# Supplementary Note: Side-chain changes in a four-helix minibinder against a DUF1492 domain protein

## The starting design and how it sits

The target is the DUF1492 domain-containing protein from *Mogibacterium diversum*; the sequence used may be one domain of it. Structures and outcomes here are all computed: each round reports a modelled shift in binding, and nothing is measured in the laboratory.

Target sequence: MNINKYLMQIRFLNRKIRRLRADIEILREHCDLCAIELDPNKVQKSRNFSNPIDYVIDKERELNDAIREVDNKRSEIIKMIELVENPKAYEILYMYYVQEYEMKTICEILDITYSWGYKLKKTGLDIIRQKTTQ

Starting binder, 82 residues: SKLKEIILKMLEEFREEAEKYGDEAFAKEVSEFMEAIKSSSDEDVLELLLQFFMKMLPDDEDEEEIEEIVKDMIEEAEEEVQ

Modelled complex:
Amino acid sequence: MNINKYLMQIRFLNRKIRRLRADIEILREHCDLCAIELDPNKVQKSRNFSNPIDYVIDKERELNDAIREVDNKRSEIIKMIELVENPKAYEILYMYYVQEYEMKTICEILDITYSWGYKLKKTGLDIIRQKTTQ
Amino acid sequence: SKLKEIILKMLEEFREEAEKYGDEAFAKEVSEFMEAIKSSSDEDVLELLLQFFMKMLPDDEDEEEIEEIVKDMIEEAEEEVQ
């Protein structure tokens, strides 16, 4: 199994969540700009199955459900990093895959050389690989 | 050569970090590689260094990425000598 490729899904899922949240914000802005009066006496129940407000409410619920599902998958993959008992290796993997820092930045923050930073990343990935091999 | 001296300094720091974190087997591996570098011609040093990190870095890195990583390590060590 290519552990790096598997953990890189976290970055993809991060972006997907950000996009879904942005879609909700766009949806909310469109609803605010619509001259839809929320007077209960003017809200119509037509045989056409929906009105603009019901569509927005249903769509926002769908987007929130999608976010929850994506976040559940993301959390499941992040649990792989929790297998790493080496504190420094764990920290590097979390910063790299979850927080999306570049290795140069990670090494500067942790005050380690680039060579040691990459060695620790390999150590962390090897621990995960070993614990997930059957 | 000046490049060989920079690379040996980088490897010395790498070995010291391995010892600091208790990885004596890896520290010995780095020490043995430093001796190989010392006995090599100046023309071969970069190829030897690249081969070392190709074995040490994760298998999912391609050769071009490893070359960039090694270049960055050398530049980091060069700046420390300054």

The binder is a bundle of four helices. It is modelled against the target's C-terminal helical segment, from Met103 to Arg129, and the target's first few residues. On binder helix 1, Phe14, Glu17, Ala18 and Tyr21 gather around target Trp116, joined by Phe26 of helix 2. Phe14 also covers target Ser115 and Lys119, while Glu17 hydrogen-bonds to target Thr113. After helix 3, a binder loop brings Asp60 to target Asn4 and Glu61 to target Lys121. On helix 4, Asp72 pairs with target Lys104, Met73 lies against target Tyr114, Ser115 and Tyr118, and Glu76 hydrogen-bonds to the backbone of target Tyr114.

Each round applies one or more mutations to the working design, the best version so far. A set that is predicted to improve on it replaces it.

## Helix 1 and helix 4 around Trp116 and Tyr114

Round 1 combines Y21A on helix 1 with M73I on helix 4. Relative to the starting design, the pair is predicted to strengthen the association with the target, and both mutations carry forward. Ala21 still touches target Trp116 despite its small size. Ile73 keeps target Tyr114 and Ser115 but gives up Tyr118. The contacts do not explain the gain, and it cannot be assigned to either mutation.

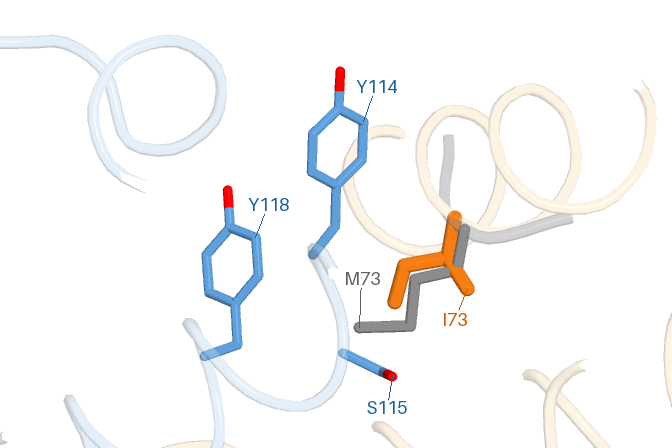
M73I on the binder, with the old side chain in gray, the new one in orange and target residues Tyr114, Ser115 and Tyr118 in blue. In every panel, a dashed line is a polar contact in that particular model; only those that persist from model to model count as bonds in the text.

Round 2 sets F26M on helix 2 beside D72E on helix 4. Predicted standing against the working design: the set underperforms it, so neither mutation is kept. Met26 still rests on target Lys119. Glu72, though it has the same charge as Asp72, exchanges the salt bridge with target Lys104 for a hydrogen bond to target Tyr118. The salt bridge from binder Asp23 to target Lys119 also disappears. Lost charge pairing probably contributes, but the two mutations are not separated.

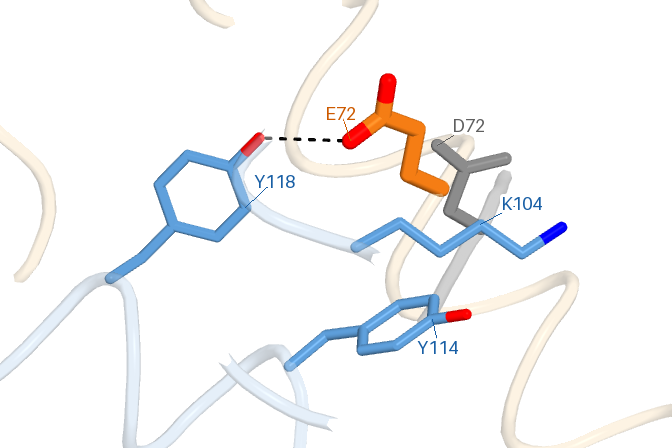
D72E on the binder, near target residues Lys104, Tyr114 and Tyr118.

## The loop after helix 3 and its neighbors

Round 3 tests a single mutation in the loop, E61Y. Binding is evaluated by prediction, and the change helps; Tyr61 joins the working design. Glu61 forms a salt bridge with target Lys121, and Tyr61 replaces it with a hydrogen bond to the same lysine. Nearby, binder Met56 and Leu57 now pack against target Lys122, while Leu57 leaves target Tyr118 and Phe53 leaves target Ser115. Tyrosine may suit the site because it pairs a polar group with a broad aromatic ring, although the mixed gains and losses do not settle the matter.

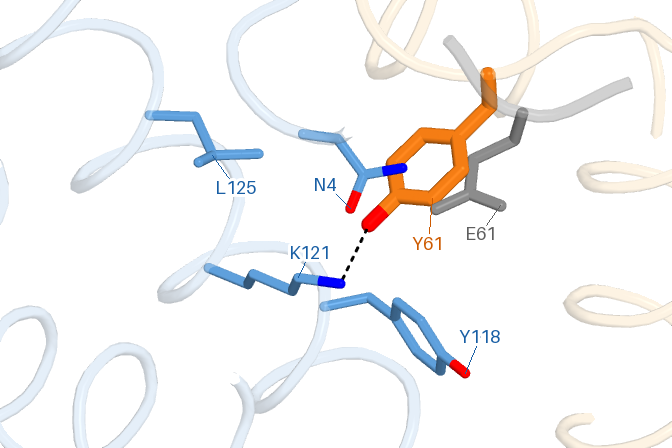
E61Y on the binder, near target residues Asn4, Tyr118, Lys121 and Leu125.

Round 4 joins F14Q on helix 1, L57W in the loop and I73L on helix 4. The set likely disfavors complex formation, by a large predicted margin, and the working design stands. Before the change, Phe14 covers target Ser115, Trp116 and Lys119, Leu57 lies on target Lys122, and Ile73 meets target Tyr114 and Ser115. Afterwards the model finds no dependable placement, so there are no new contacts to interpret. Swapping a large aromatic for a polar glutamine beside Trp116 is a plausible contributor, but the round does not isolate it.

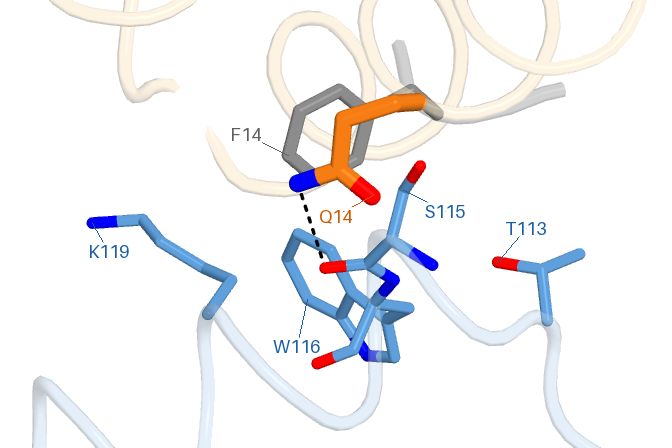
F14Q on the binder, near target residues Thr113, Ser115, Trp116 and Lys119.

Round 5 changes one residue near the end of helix 3, M56E. Relative to the working design, it is predicted to weaken the association with the target, and Met56 stays. Met56 packs on target Lys122; Glu56 instead forms a salt bridge with target Lys119. At the same time, binder Asp23 loses its own salt bridge with Lys119, and binder Asp59 loses its packing on target Arg129. The new charge pair therefore seems to replace an existing one rather than add to it.

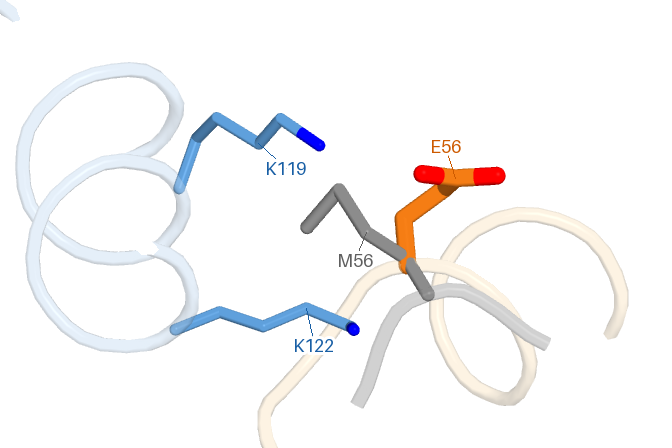
M56E on the binder, near target residues Lys119 and Lys122.

Round 6 pairs D60N in the loop with E76T on helix 4. Predicted standing against the working design: the set falls far below it, and both acids remain. In the working design, Asp60 hydrogen-bonds to the backbone of target Ile3 and Asn4 and forms a salt bridge with target Arg129, though it also lies near the like-charged target Asp126. Glu76 hydrogen-bonds to the backbone of target Tyr114 and packs on target Thr113. The variant has no reliable modelled pose. Both mutations remove a negative charge, and the loss at Asp60 would cost the pairing with Arg129.

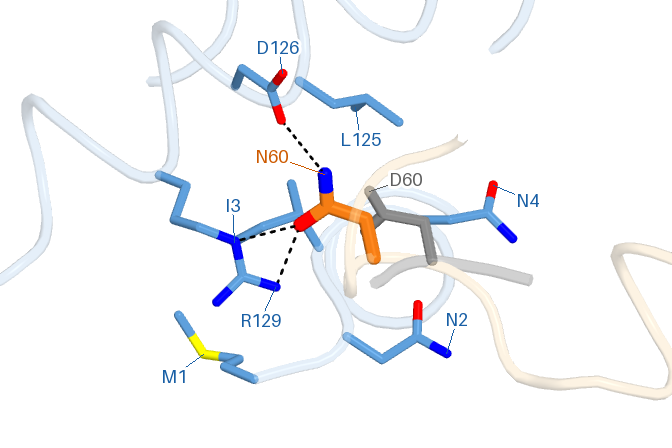
D60N on the binder, near the target's first four residues and its Leu125, Asp126 and Arg129.

## The helix faces near Thr113, Ser115 and Lys119

Round 7 brings together F53S on helix 3 and E76F on helix 4. Binding is evaluated by prediction, and the pair hurts it badly; the working design is unchanged. Phe53 only grazes target Ser115, whereas Glu76 holds the backbone of target Tyr114 and packs on target Thr113. Phenylalanine cannot make that side-chain hydrogen bond, which may matter here. No trustworthy pose emerges for the variant, and the two effects cannot be divided.

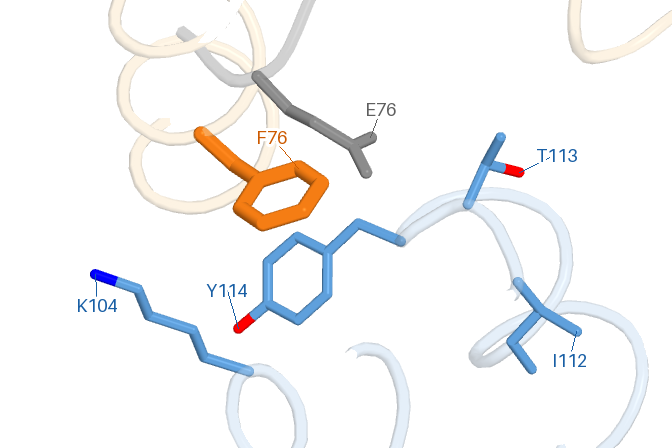
E76F on the binder, near target residues Lys104, Ile112, Thr113 and Tyr114.

Round 8 makes two helix 1 mutations, E13Y and A21P. Together they likely disfavor complex formation, with a large predicted loss, and neither is adopted. Glu13 has only a marginal contact with target Thr113, while Ala21 packs on target Trp116. Proline within a helix commonly disturbs it, so A21P may displace the neighboring contacts as well as its own. The model gives no firm pose with which to check this.

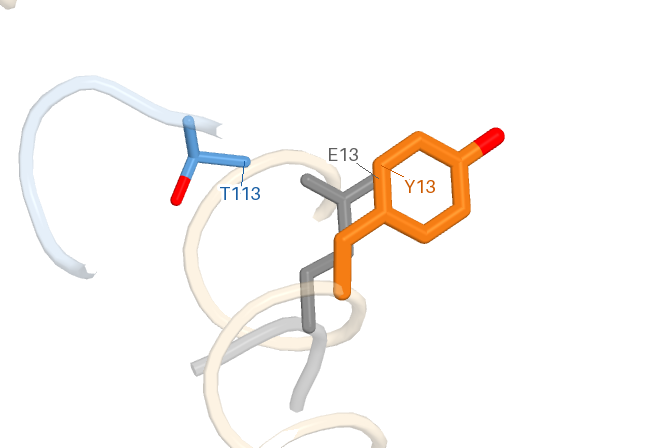
E13Y on the binder, near target residue Thr113.

Round 9 alters D23S, in the loop after helix 1, and F26V, on helix 2. Relative to the working design, the pair is predicted to weaken the association with the target severely, and both original residues stay. Asp23 forms a salt bridge with target Lys119, but Ser23 merely brushes target Trp116. Phe26 packs on both Trp116 and Lys119, but Val26 has only a slight contact with Lys119. The likely reason is the combined loss of a charge and an aromatic ring around one lysine.

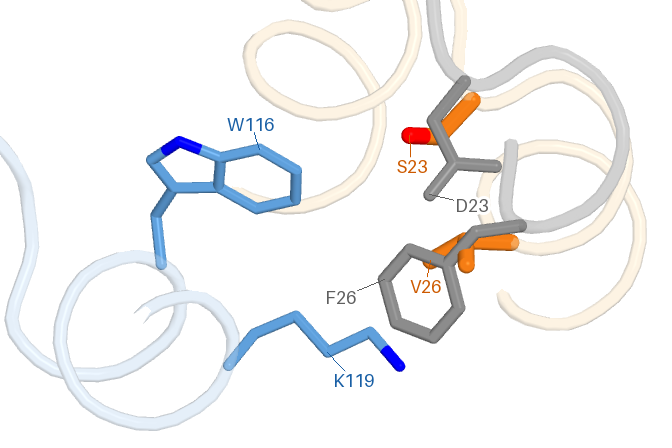
F26V and D23S on the binder, near target residues Trp116 and Lys119.

Round 10 isolates I73L on helix 4. Predicted standing against the working design: it underperforms, and Ile73 is retained. Leu73 still packs on target Tyr114 and Ser115, just as Ile73 does. The only listed loss is packing between binder Glu76 and target Thr113. The two side chains are equal in size and differ in shape, so fit may be involved, but the contacts barely account for the result.

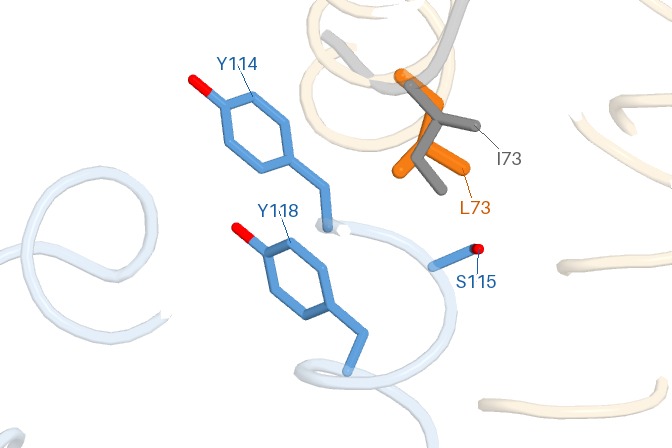
I73L on the binder, near target residues Tyr114, Ser115 and Tyr118.

Round 11 gathers F14L and A18I on helix 1 with M56F on helix 3. Binding is evaluated by prediction, and the set is strongly harmful; nothing carries forward. Phe14 spans target Ser115, Trp116 and Lys119, Ala18 packs on Trp116, and Met56 lies on target Lys122. The variant's pose is too uncertain to show what replaces these contacts. Leucine lacks phenylalanine's aromatic ring and isoleucine is bulkier than alanine, but either change, or M56F, could be responsible.

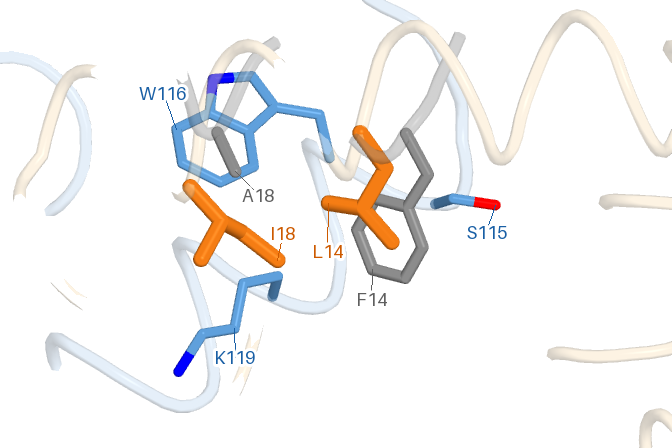
F14L and A18I on the binder, near target residues Ser115, Trp116 and Lys119.

Round 12 makes F14I alone on helix 1. It likely disfavors complex formation, again with a large predicted loss, so Phe14 stays. This round tests the position without company: an aliphatic side chain takes the place of the ring that covers target Ser115, Trp116 and Lys119, and the model no longer settles on a pose. Isoleucine is greasy too, so the loss suggests that hydrophobic character alone is not enough here and that aromaticity or size matters.

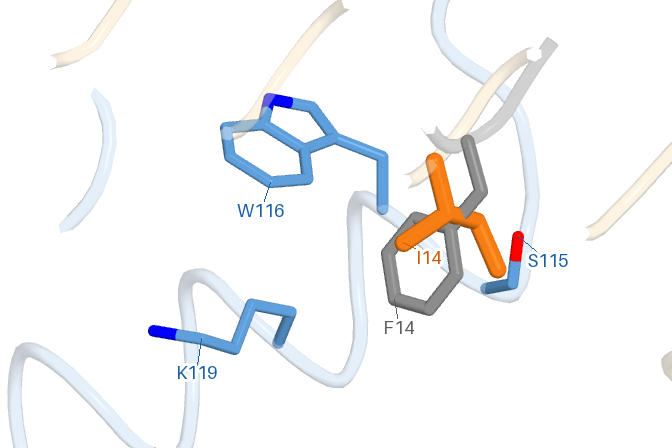
F14I on the binder, near target residues Ser115, Trp116 and Lys119.

## Wider sets across the helices and the Asn4 loop

Round 13 applies M10A and E17N on helix 1 with D60K in the loop. Relative to the working design, the set is predicted to weaken the association with the target by a wide margin, and it is set aside. Met10 hardly reaches target Ser115. Glu17 hydrogen-bonds to target Thr113 and packs on Trp116, while Asp60 engages the target's Ile3, Asn4 and Arg129. Lysine reverses the charge that faces Arg129, a likely source of repulsion, but E17N may also contribute, and no confident structure separates them.

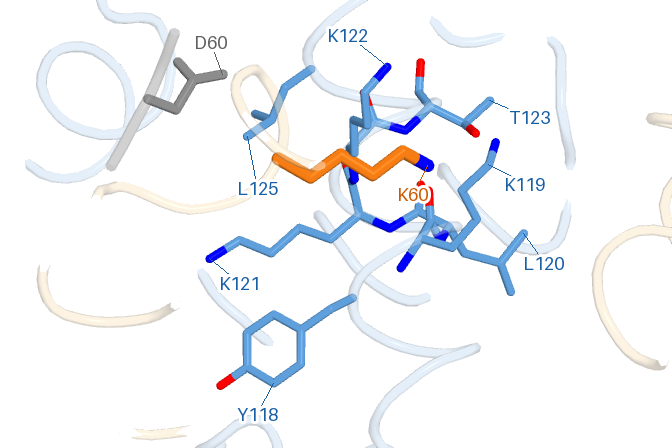
D60K laid onto the earlier design's pose, near target residues Tyr118, Lys121, Lys122 and Leu125.

Round 14 combines A21F on helix 1, M56Q on helix 3 and I69H on helix 4. Predicted standing against the working design: far below it, so all three original residues remain. Ala21 packs on target Trp116, Met56 on target Lys122, and Ile69 on target Tyr118. The set puts a bulky ring in place of a small side chain and polar groups in place of two greasy ones. Any of these could matter; the model offers no settled pose to decide.

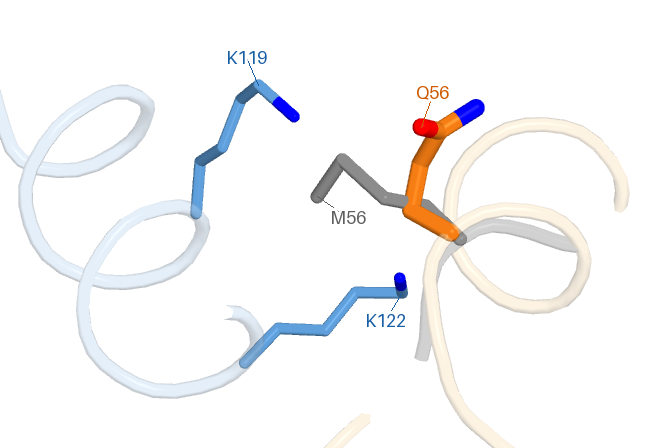
M56Q on the binder, near target residues Lys119 and Lys122.

Round 15 changes two adjacent loop residues, D60G and Y61F. Binding is evaluated by prediction, and the pair hurts it greatly; Asp60 and Tyr61 stay. Gly60 keeps a hydrogen bond from its own backbone to target Asn2, but the side-chain bonds to the backbone of target Ile3 and Asn4 and the salt bridge with target Arg129 are gone. Phe61 loses the hydrogen bond to target Lys121 and only skims Asn4, Tyr118 and Lys121. The likely cause is the loss of polar and charged partners at both positions.

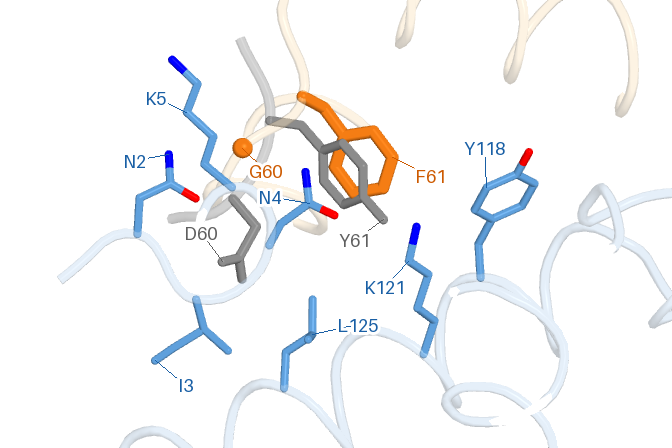
D60G and Y61F on the binder, near target residues Asn2, Ile3, Asn4, Lys121 and Leu125.

Round 16 unites F53W and M56E on helix 3 with D72M on helix 4. The set likely favors complex formation, and all three mutations enter the working design. Trp53 packs on target Ser115, which Phe53 barely meets. Glu56 again takes over the salt bridge with target Lys119 from binder Asp23. Met72 gives up the salt bridge with target Lys104 but packs on target Tyr114 and Tyr118. Because M56E alone is predicted to hurt, the gain probably depends on its companions, perhaps through the added hydrophobic surface; the round does not show which one.

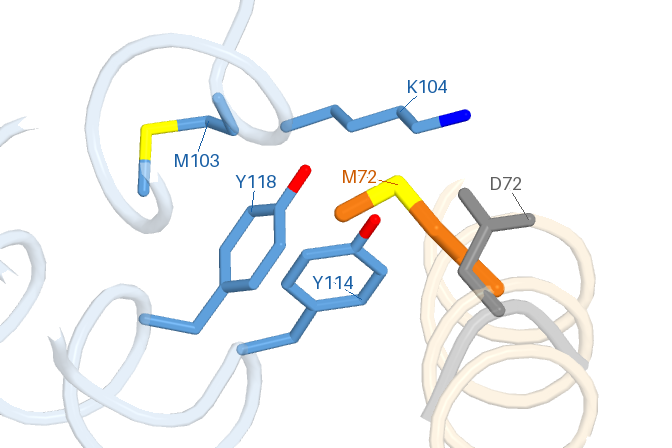
D72M on the binder, near target residues Met103, Lys104, Tyr114 and Tyr118.

## The resulting design

The overall best is the design from round 16. It carries Y21A, F53W, M56E, E61Y, D72M and M73I, and is predicted to bind far better than the starting design, with a confidently modelled interface.

Final binder: SKLKEIILKMLEEFREEAEKAGDEAFAKEVSEFMEAIKSSSDEDVLELLLQFWMKELPDDYDEEEIEEIVKMIIEEAEEEVQ

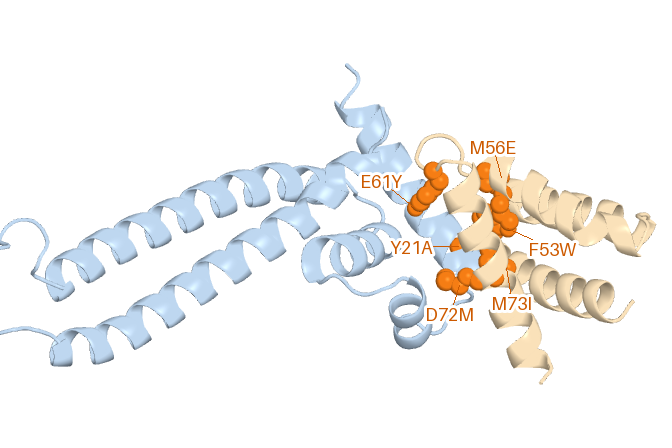
The whole final complex, with the target in pale blue, the binder in pale orange and the side chains that differ from the start shown as orange spheres.

## What this target wants from a binder

The predictions favor an aromatic anchor at binder position 14, set against target Ser115, Trp116 and Lys119. Isoleucine alone is heavily penalized there, and the sets containing leucine or glutamine fare no better. Phe26 appears to support the same patch, though its replacements were tried only alongside other changes. Position 21 accepts alanine beside Trp116; the sets that place proline or phenylalanine there do poorly.

In the loop, the predictions favor keeping Asp60, which reaches the target's first residues and Arg129. Asparagine, lysine and glycine all appear in strongly losing sets, but never alone. Tyrosine at position 61 is better supported, since E61Y helps by itself. Keeping its hydrogen bond to target Lys121 looks prudent, although Y61F was tested only with D60G.

On helix 4, isoleucine is favored over leucine at position 73, and Glu76 is best left in place to hold the backbone of target Tyr114. Glu17 plays a similar part at target Thr113. The evidence for both glutamates comes from mixed sets.

Positions 53, 56 and 72 call for more caution. Tryptophan, glutamate and methionine work there together in the predictions, yet glutamate at 56 is unfavorable in the earlier background. A salt bridge with target Lys119 is therefore no guarantee of a gain, particularly when it displaces another. The broader lesson is to protect the aromatic anchor and the well-paired acids, and to retest a mutation when its surroundings change.